# Mutating a nanobody against a peptidyl-prolyl cis-trans isomerase

The target is a peptidyl-prolyl cis-trans isomerase from Metakinetoplastina.

Target sequence: MRISERAFMDIAIGTKAPRRIVFKLFPRKCPSAVKNFIELCSGNVSTDTYESGNRDKLISESALPQLTYKNSTFHRVEKGYLIQGGDIVTGRGTEQLSIYGGTFSAPEEVRASVFDKPGLVGTASSSPNAHGSQFFILTAKEANHLNGTCICFGQVADGLDVVQEIEQVPIDPSGFPSLKVSIVDCGVLE

Starting nanobody, numbered sequentially along the chain: QWQLVESGGGLVQAGGSLRLSCTASGFTFSILTIGWYRQTAGNEREWVAFIRPNGYIYYADSVKGRFTISRDNAKNTVYLQMNSLKPEDTAVYYCAAYKITLGGTKEYWGQGTPVTVSS

Predicted structure:
Amino acid sequence: MRISERAFMDIAIGTKAPRRIVFKLFPRKCPSAVKNFIELCSGNVSTDTYESGNRDKLISESALPQLTYKNSTFHRVEKGYLIQGGDIVTGRGTEQLSIYGGTFSAPEEVRASVFDKPGLVGTASSSPNAHGSQFFILTAKEANHLNGTCICFGQVADGLDVVQEIEQVPIDPSGFPSLKVSIVDCGVLE
Amino acid sequence: QWQLVESGGGLVQAGGSLRLSCTASGFTFSILTIGWYRQTAGNEREWVAFIRPNGYIYYADSVKGRFTISRDNAKNTVYLQMNSLKPEDTAVYYCAAYKITLGGTKEYWGQGTPVTVSS
Repeated sequence: MRISERAFMDIAIGTKAPRRIVFKLFPRKCPSAVKNFIELCSGNVSTDTYESGNRDKLISESALPQLTYKNSTFHRVEKGYLIQGGDIVTGRGTEQLSIYGGTFSAPEEVRASVFDKPGLVGTASSSPNAHGSQFFILTAKEANHLNGTCICFGQVADGLDVVQEIEQVPIDPSGFPSLKVSIVDCGVLE
Repeated sequence: QWQLVESGGGLVQAGGSLRLSCTASGFTFSILTIGWYRQTAGNEREWVAFIRPNGYIYYADSVKGRFTISRDNAKNTVYLQMNSLKPEDTAVYYCAAYKITLGGTKEYWGQGTPVTVSS
């Protein structure tokens, strides 16, 4: 029986009808990052996995976000460079959370990662040792400055036109889009 | 240590021109989003013009067609050519840069250069 290496996100830009992005993921190369992304797409995160890794006990159980990309946003658009989303806590790019609790470290996956073509998908991290739910989709020809920091765990298999449409959303100088770019549904594909 | 140093401000008659410069040091300049805010007394700073690493440019509506931003990566410098100046363009002009990381955005400010447009 073959395990799917594919996920999808249905994207609504403002009030427009949703359109789909399909991802091909790299589970052999990046098993930790792929598991995190897949389970956040499916919303079927193991309670034992999260609670065993959760070191921040100050967050009440009722205040914890649902561990899913569903109803989260792309909060940053950098035309000609990347689009970024996956802050499942605030939607503003200020928080990281993983299925493992807090952030995770996967140095072998970082070392295996190269950002050398458009459509690659990576963990949105400023540290090679602290990855979470935030991710980006590369639209530039390459982003070699991210090698050694981010995990390249997948690529867009279908829907690059949707990514390009997100890129065209007007932004302020800090990169926040003027129209809400929402992941209205997401999941795993066979 | 990083620096943003503005120059080119001053006093000019309405209808005149000025060219502001901002030189950045202590950065990887090619990955900055960099440009200009302005501020009048008692008001919030407002953005004027910005240029992104890929060359994409934003102008505030109030300056479109009169102001032109450009960057010279070899000199680590951004320029604001201000033409057809009006008294309402009188402000302190701040060079501002965004260093966008995937964990957040850091913003950096120059000290400001005053521009006065007399009627």

All structures and binding outcomes here are computational estimates, and none has been measured.

## Round 1: R52→Y + L102→S

Problem: How should this variant rank against the starting nanobody?

Solution: Far below it in predicted binding. The binder's R52, in CDR2, forms a salt bridge with target E78, which tyrosine cannot replace. In CDR3, L102 nestles against target L82, A124, F136 and L146, while its backbone hydrogen-bonds to Q84. Small, polar serine seems poorly suited to that greasy pocket. The variant has no reliable pose, and either mutation could be responsible.

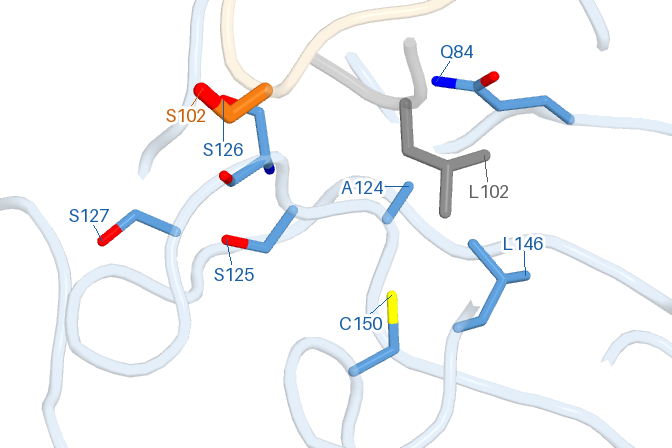
L102→S overlaid on the starting pose, with the old side chain gray, the new one orange and target residues, including Q84, A124 and L146, blue. Here and below, any dashes link polar atoms that lie close in one sampled model; the description keeps to bonds found in a majority of the models.

## Round 2: K99→E + T105→D

Problem: Is this variant worse at binding than the current lead, still the starting nanobody?

Solution: Yes, it is predicted to be worse. In CDR3, K99 has no stable target contact and T105 only grazes target S174. The variant cannot be placed confidently, and those sparse contacts explain little. The added negative charge may be unfavorable.

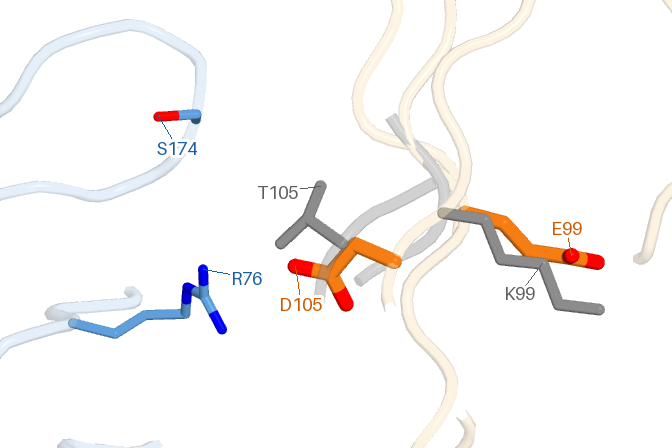
K99→E + T105→D overlaid on the earlier pose, with target R76 and S174.

## Round 3: Y58→M + L102→N

Problem: Does this pair strengthen or weaken the complex?

Solution: It greatly weakens the modelled complex, leaving no dependable pose. Methionine replaces the CDR2 ring that rests on target I171, while asparagine offers a polar amide to the pocket around target F136. A second setback involving binder L102 suggests that the leucine matters, though neither round isolates it.

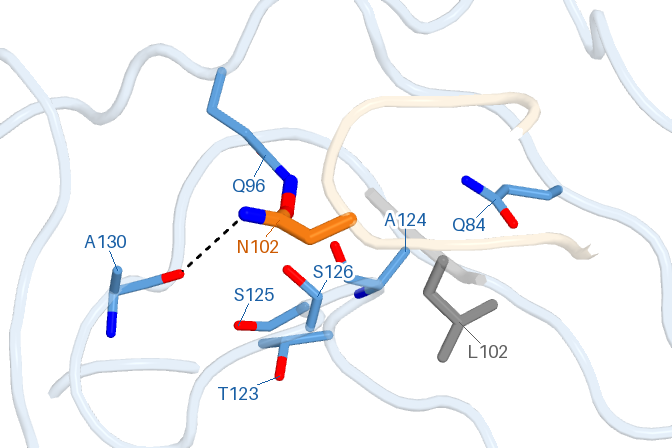
L102→N among target residues including Q84, A124 and S126.

## Round 4: F50→W + I100→R

Problem: What is the call on this pair: keep, cut or indifferent?

Solution: Cut; predicted binding worsens. In the current lead, F50 of CDR2 lies against target P173, and I100 of CDR3 against target R76. Tryptophan may crowd the proline, and the new arginine may repel the target's, but the variant's placement is too uncertain to tell.

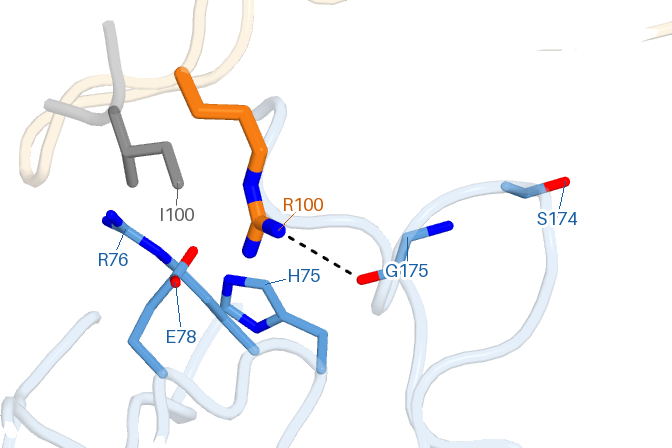
I100→R with target R76, E78 and S174.

## Round 5: Y56→E + T101→D

Problem: Are these mutations expected to enhance or reduce affinity?

Solution: They are expected to reduce it. Y56 in CDR2 leans on target K79, and T101 in CDR3 brushes target R76 and Q84. Acids near those positive lysine and arginine side chains look attractive on paper, yet no convincing pose emerges. Any attraction may be too weak to repay the cost of pulling charges out of water.

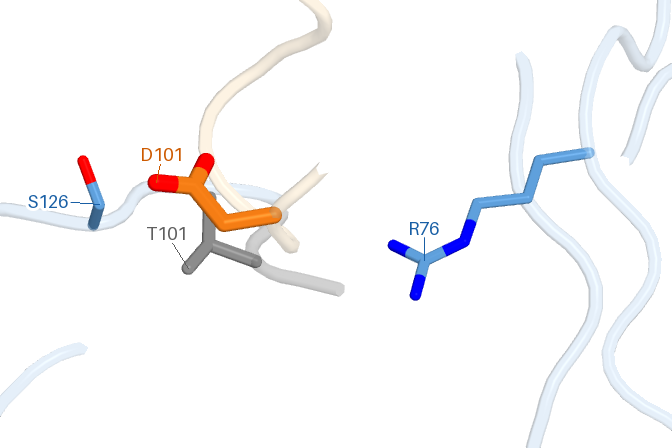
T101→D with target R76 and S126.

## Round 6: G103→A

Problem: Does this variant represent an improvement in binding?

Solution: Yes, a predicted improvement, and it becomes the current lead. This CDR3 residue skims target G93 and S126 both before and after, so contacts do not explain the gain. Alanine allows fewer backbone shapes than glycine and may steady the loop beside binder L102.

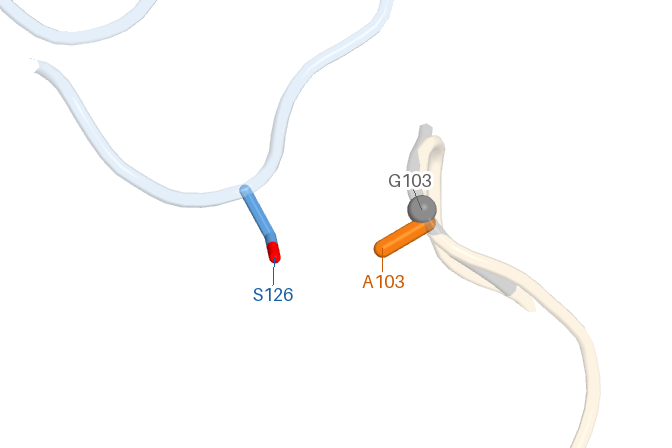
G103→A beside target S126.

## Round 7: Y56→N + T105→V

Problem: Where does this variant rank against the current lead?

Solution: Above it in predicted binding, so both mutations join A103 in the current lead. Valine swaps threonine's hydroxyl for a methyl group and turns a glancing contact with target S174 into real packing. Meanwhile, the smaller N56 only brushes target K79. The valine is a plausible source of the gain, but the two effects cannot be separated.

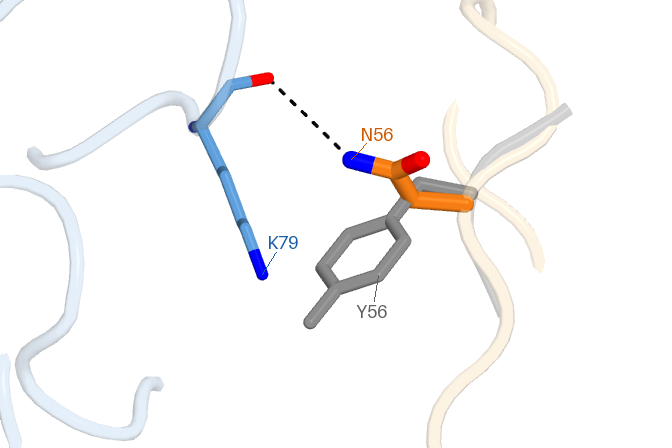
Y56→N beside target K79.

## Round 8: N54→E + Y98→L

Problem: Does this variant bind less well than the current lead?

Solution: Yes, it is predicted to bind far less well. In CDR2, N54 hydrogen-bonds to the backbone of target K79, whereas E54 merely grazes target I171. In CDR3, Y98 covers target P173 and S174, but L98 keeps only P173.

The surrounding interface shifts too. Binder R52 gains packing against target P173, and binder Y58 meets target D172 and hydrogen-bonds to the I171 backbone. However, framework residues Y37 and W47 lose their hold on target P173, and the rearrangement appears to cost more than it returns.

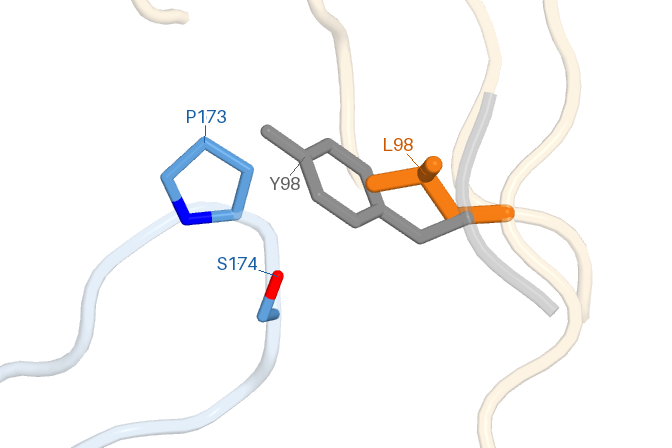
Y98→L with target P173 and S174.

## Round 9: A103→G + V105→S

Problem: Is the complex stronger or weaker with these mutations?

Solution: Much weaker, by prediction. Restoring glycine leaves the faint contacts with target G93 and S126 unchanged, while serine loses valine's packing against target S174. A looser CDR3 and the lost contact may both contribute, consistent with rounds 6 and 7.

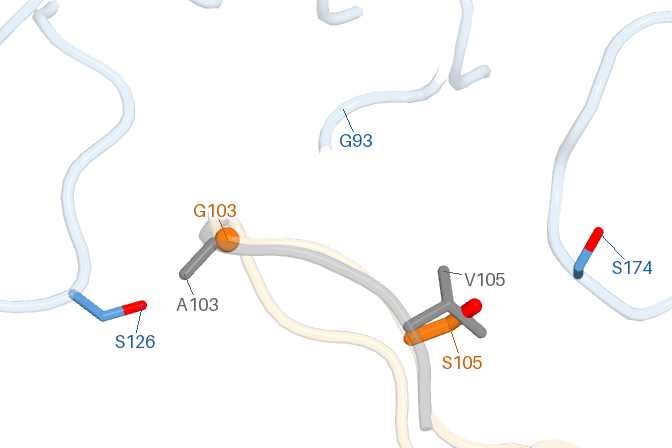
A103→G + V105→S with target G93, S126 and S174.

## Round 10: R52→Q + N56→D

Problem: Keep this pair, cut it or call it a draw?

Solution: Cut; computed binding falls sharply, with no trustworthy pose. Although close to the positive target R76, binder R52 pairs with target E78, rests on I171 and hydrogen-bonds to the P173 backbone. Neutral glutamine cannot keep the salt bridge. Aspartate at 56, where asparagine brushes target K79, does not rescue the variant.

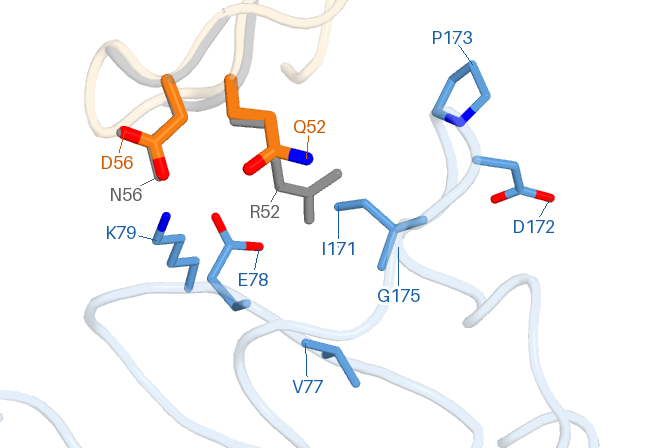
R52→Q + N56→D overlaid on the earlier pose, with target E78, K79, I171 and P173.

## Round 11: R52→K + L102→N

Problem: Should we expect affinity to rise or fall?

Solution: It is expected to fall steeply. Lysine retains the charge that suits target E78, but lacks arginine's reach and its broad hydrogen-bonding tip. Asparagine again replaces the leucine seated against target A124, F136 and L146. With both changed and no settled pose, whether lysine alone would serve remains open.

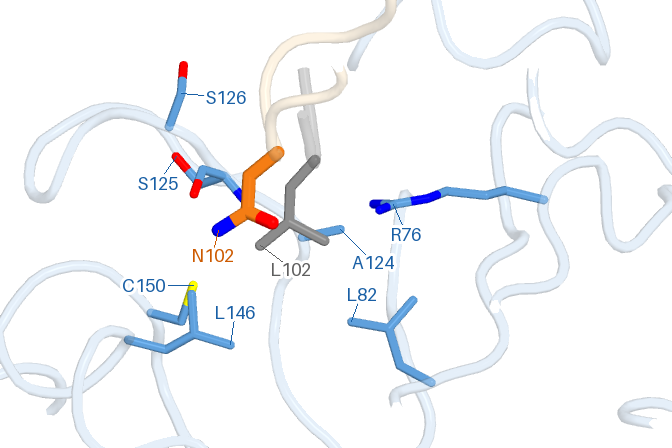
L102→N overlaid on the earlier pose, with target L82, A124 and L146.

## Round 12: F50→I + I100→T

Problem: Is this variant a step forward in binding?

Solution: No, it is a large predicted regression. Binder F50 lies across target D172 and P173, and binder I100 contacts target R76 and S174. Both replacements are smaller, and threonine is more polar. Lost packing is a reasonable inference, although the variant's position is unresolved.

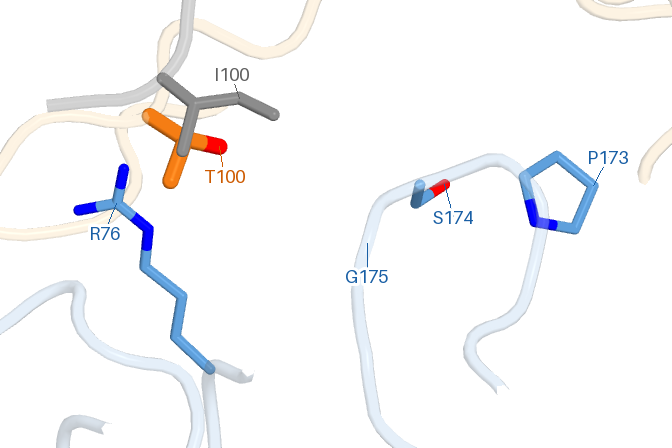
I100→T with target R76, P173 and S174.

## Round 13: I34→M + G104→N

Problem: How does this variant compare with the current lead?

Solution: About level in predicted binding, so the current lead stays. Position 34, in CDR1, makes no lasting target contact with either side chain. In CDR3, N104 skims target G93 just as glycine does. Binder F50 picks up a contact with target I171, without a clear benefit.

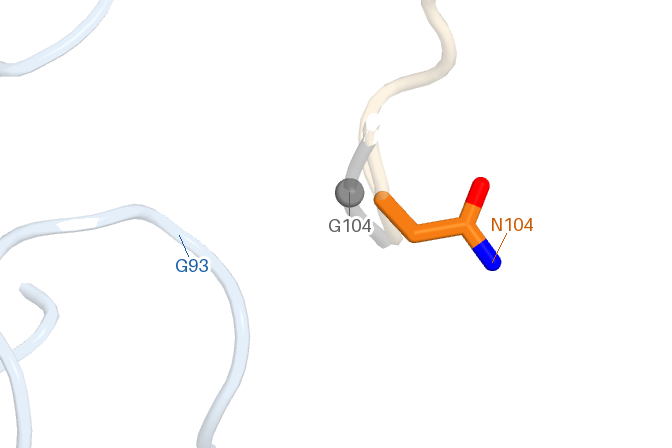
G104→N beside target G93.

## Round 14: I34→M + Y98→L

Problem: Is this variant a poorer binder than the current lead?

Solution: No, it is predicted to be better, and both mutations carry forward. M34 still has no stable target contact, while L98 keeps tyrosine's packing against both target P173 and S174. Binder R52 loses its contact with target I171, so the contacts offer no obvious reason for the gain.

Both mutations have appeared with other partners, but never alone. The contrast with round 8 suggests that the trouble there comes from N54→E, or that L98 needs M34 alongside it.

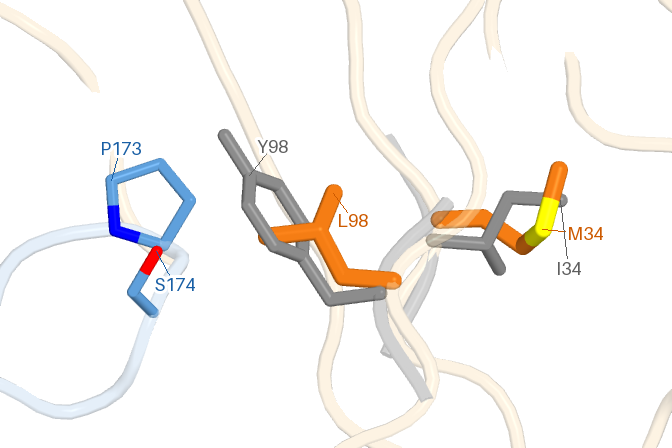
I34→M + Y98→L with target P173 and S174.

## Round 15: Y58→S + V105→W

Problem: Do these mutations tighten or loosen binding?

Solution: They loosen it greatly in the prediction, and no reliable arrangement is found. Serine removes the ring that rests on target I171. Tryptophan puts a bulky side chain where compact valine meets target S174. A gap at one site, crowding at the other, or both could account for this.

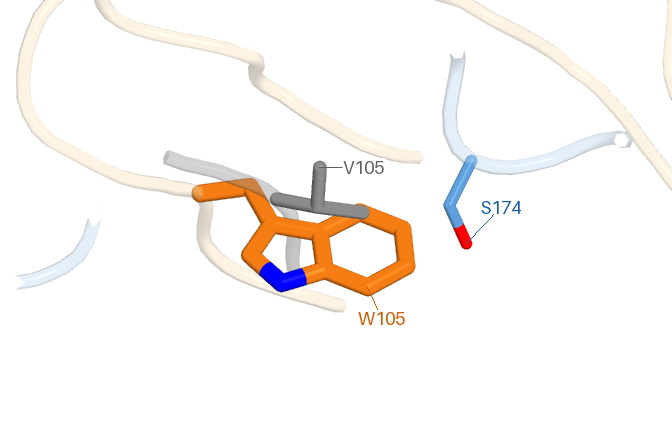
V105→W beside target S174.

## Round 16: T33→W

Problem: What is the verdict on this mutation: keep, cut or indifferent?

Solution: Cut; predicted binding is far worse. T33, in CDR1, makes only light contact with target P173, which other binder side chains already surround. Tryptophan probably has too little room there, though the variant gives no firm pose to confirm a clash.

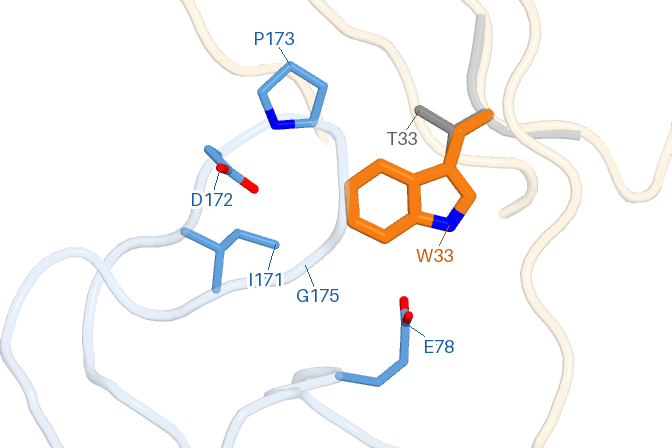
T33→W overlaid on the earlier pose, with target E78, I171, D172 and P173.

## The resulting design: I34→M + Y56→N + Y98→L + G103→A + T105→V

The best design is the round 14 variant. Its predicted binding is far better than the starting nanobody's, and its interface is modelled with confidence.

Final sequence: QWQLVESGGGLVQAGGSLRLSCTASGFTFSILTMGWYRQTAGNEREWVAFIRPNGNIYYADSVKGRFTISRDNAKNTVYLQMNSLKPEDTAVYYCAALKITLAGVKEYWGQGTPVTVSS

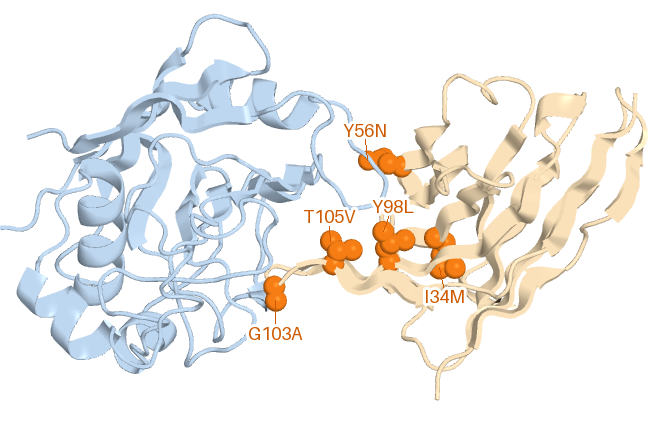
The whole final complex, with the target pale blue, the binder pale orange and the side chains that differ from the start as orange spheres.

## What this target wants from a binder

The predictions favor a close, largely nonpolar fit around the target's I171–S174 loop. Binder Y37, W47, F50 and L98 surround target P173, while F50 and Y58 meet target I171. The aliphatic L98, I100 and V105 gather at target S174, with I100 also reaching target R76.

Two other binder residues look like anchors, although neither is ever mutated alone. L102 supplies a hydrophobic side chain to target A124, F136 and L146, plus a backbone hydrogen bond to Q84. R52 supplies the positive partner for target E78. Beside L102, alanine is favored over glycine at 103, the only gain traced to a single mutation.

The predictions argue against tryptophan at binder position 33. On the less direct evidence of paired mutations, they also disfavor polar residues at 102, replacing R52, removing the ring at 58, resizing F50, I100 or V105, and adding acidic side chains to CDR2 or CDR3.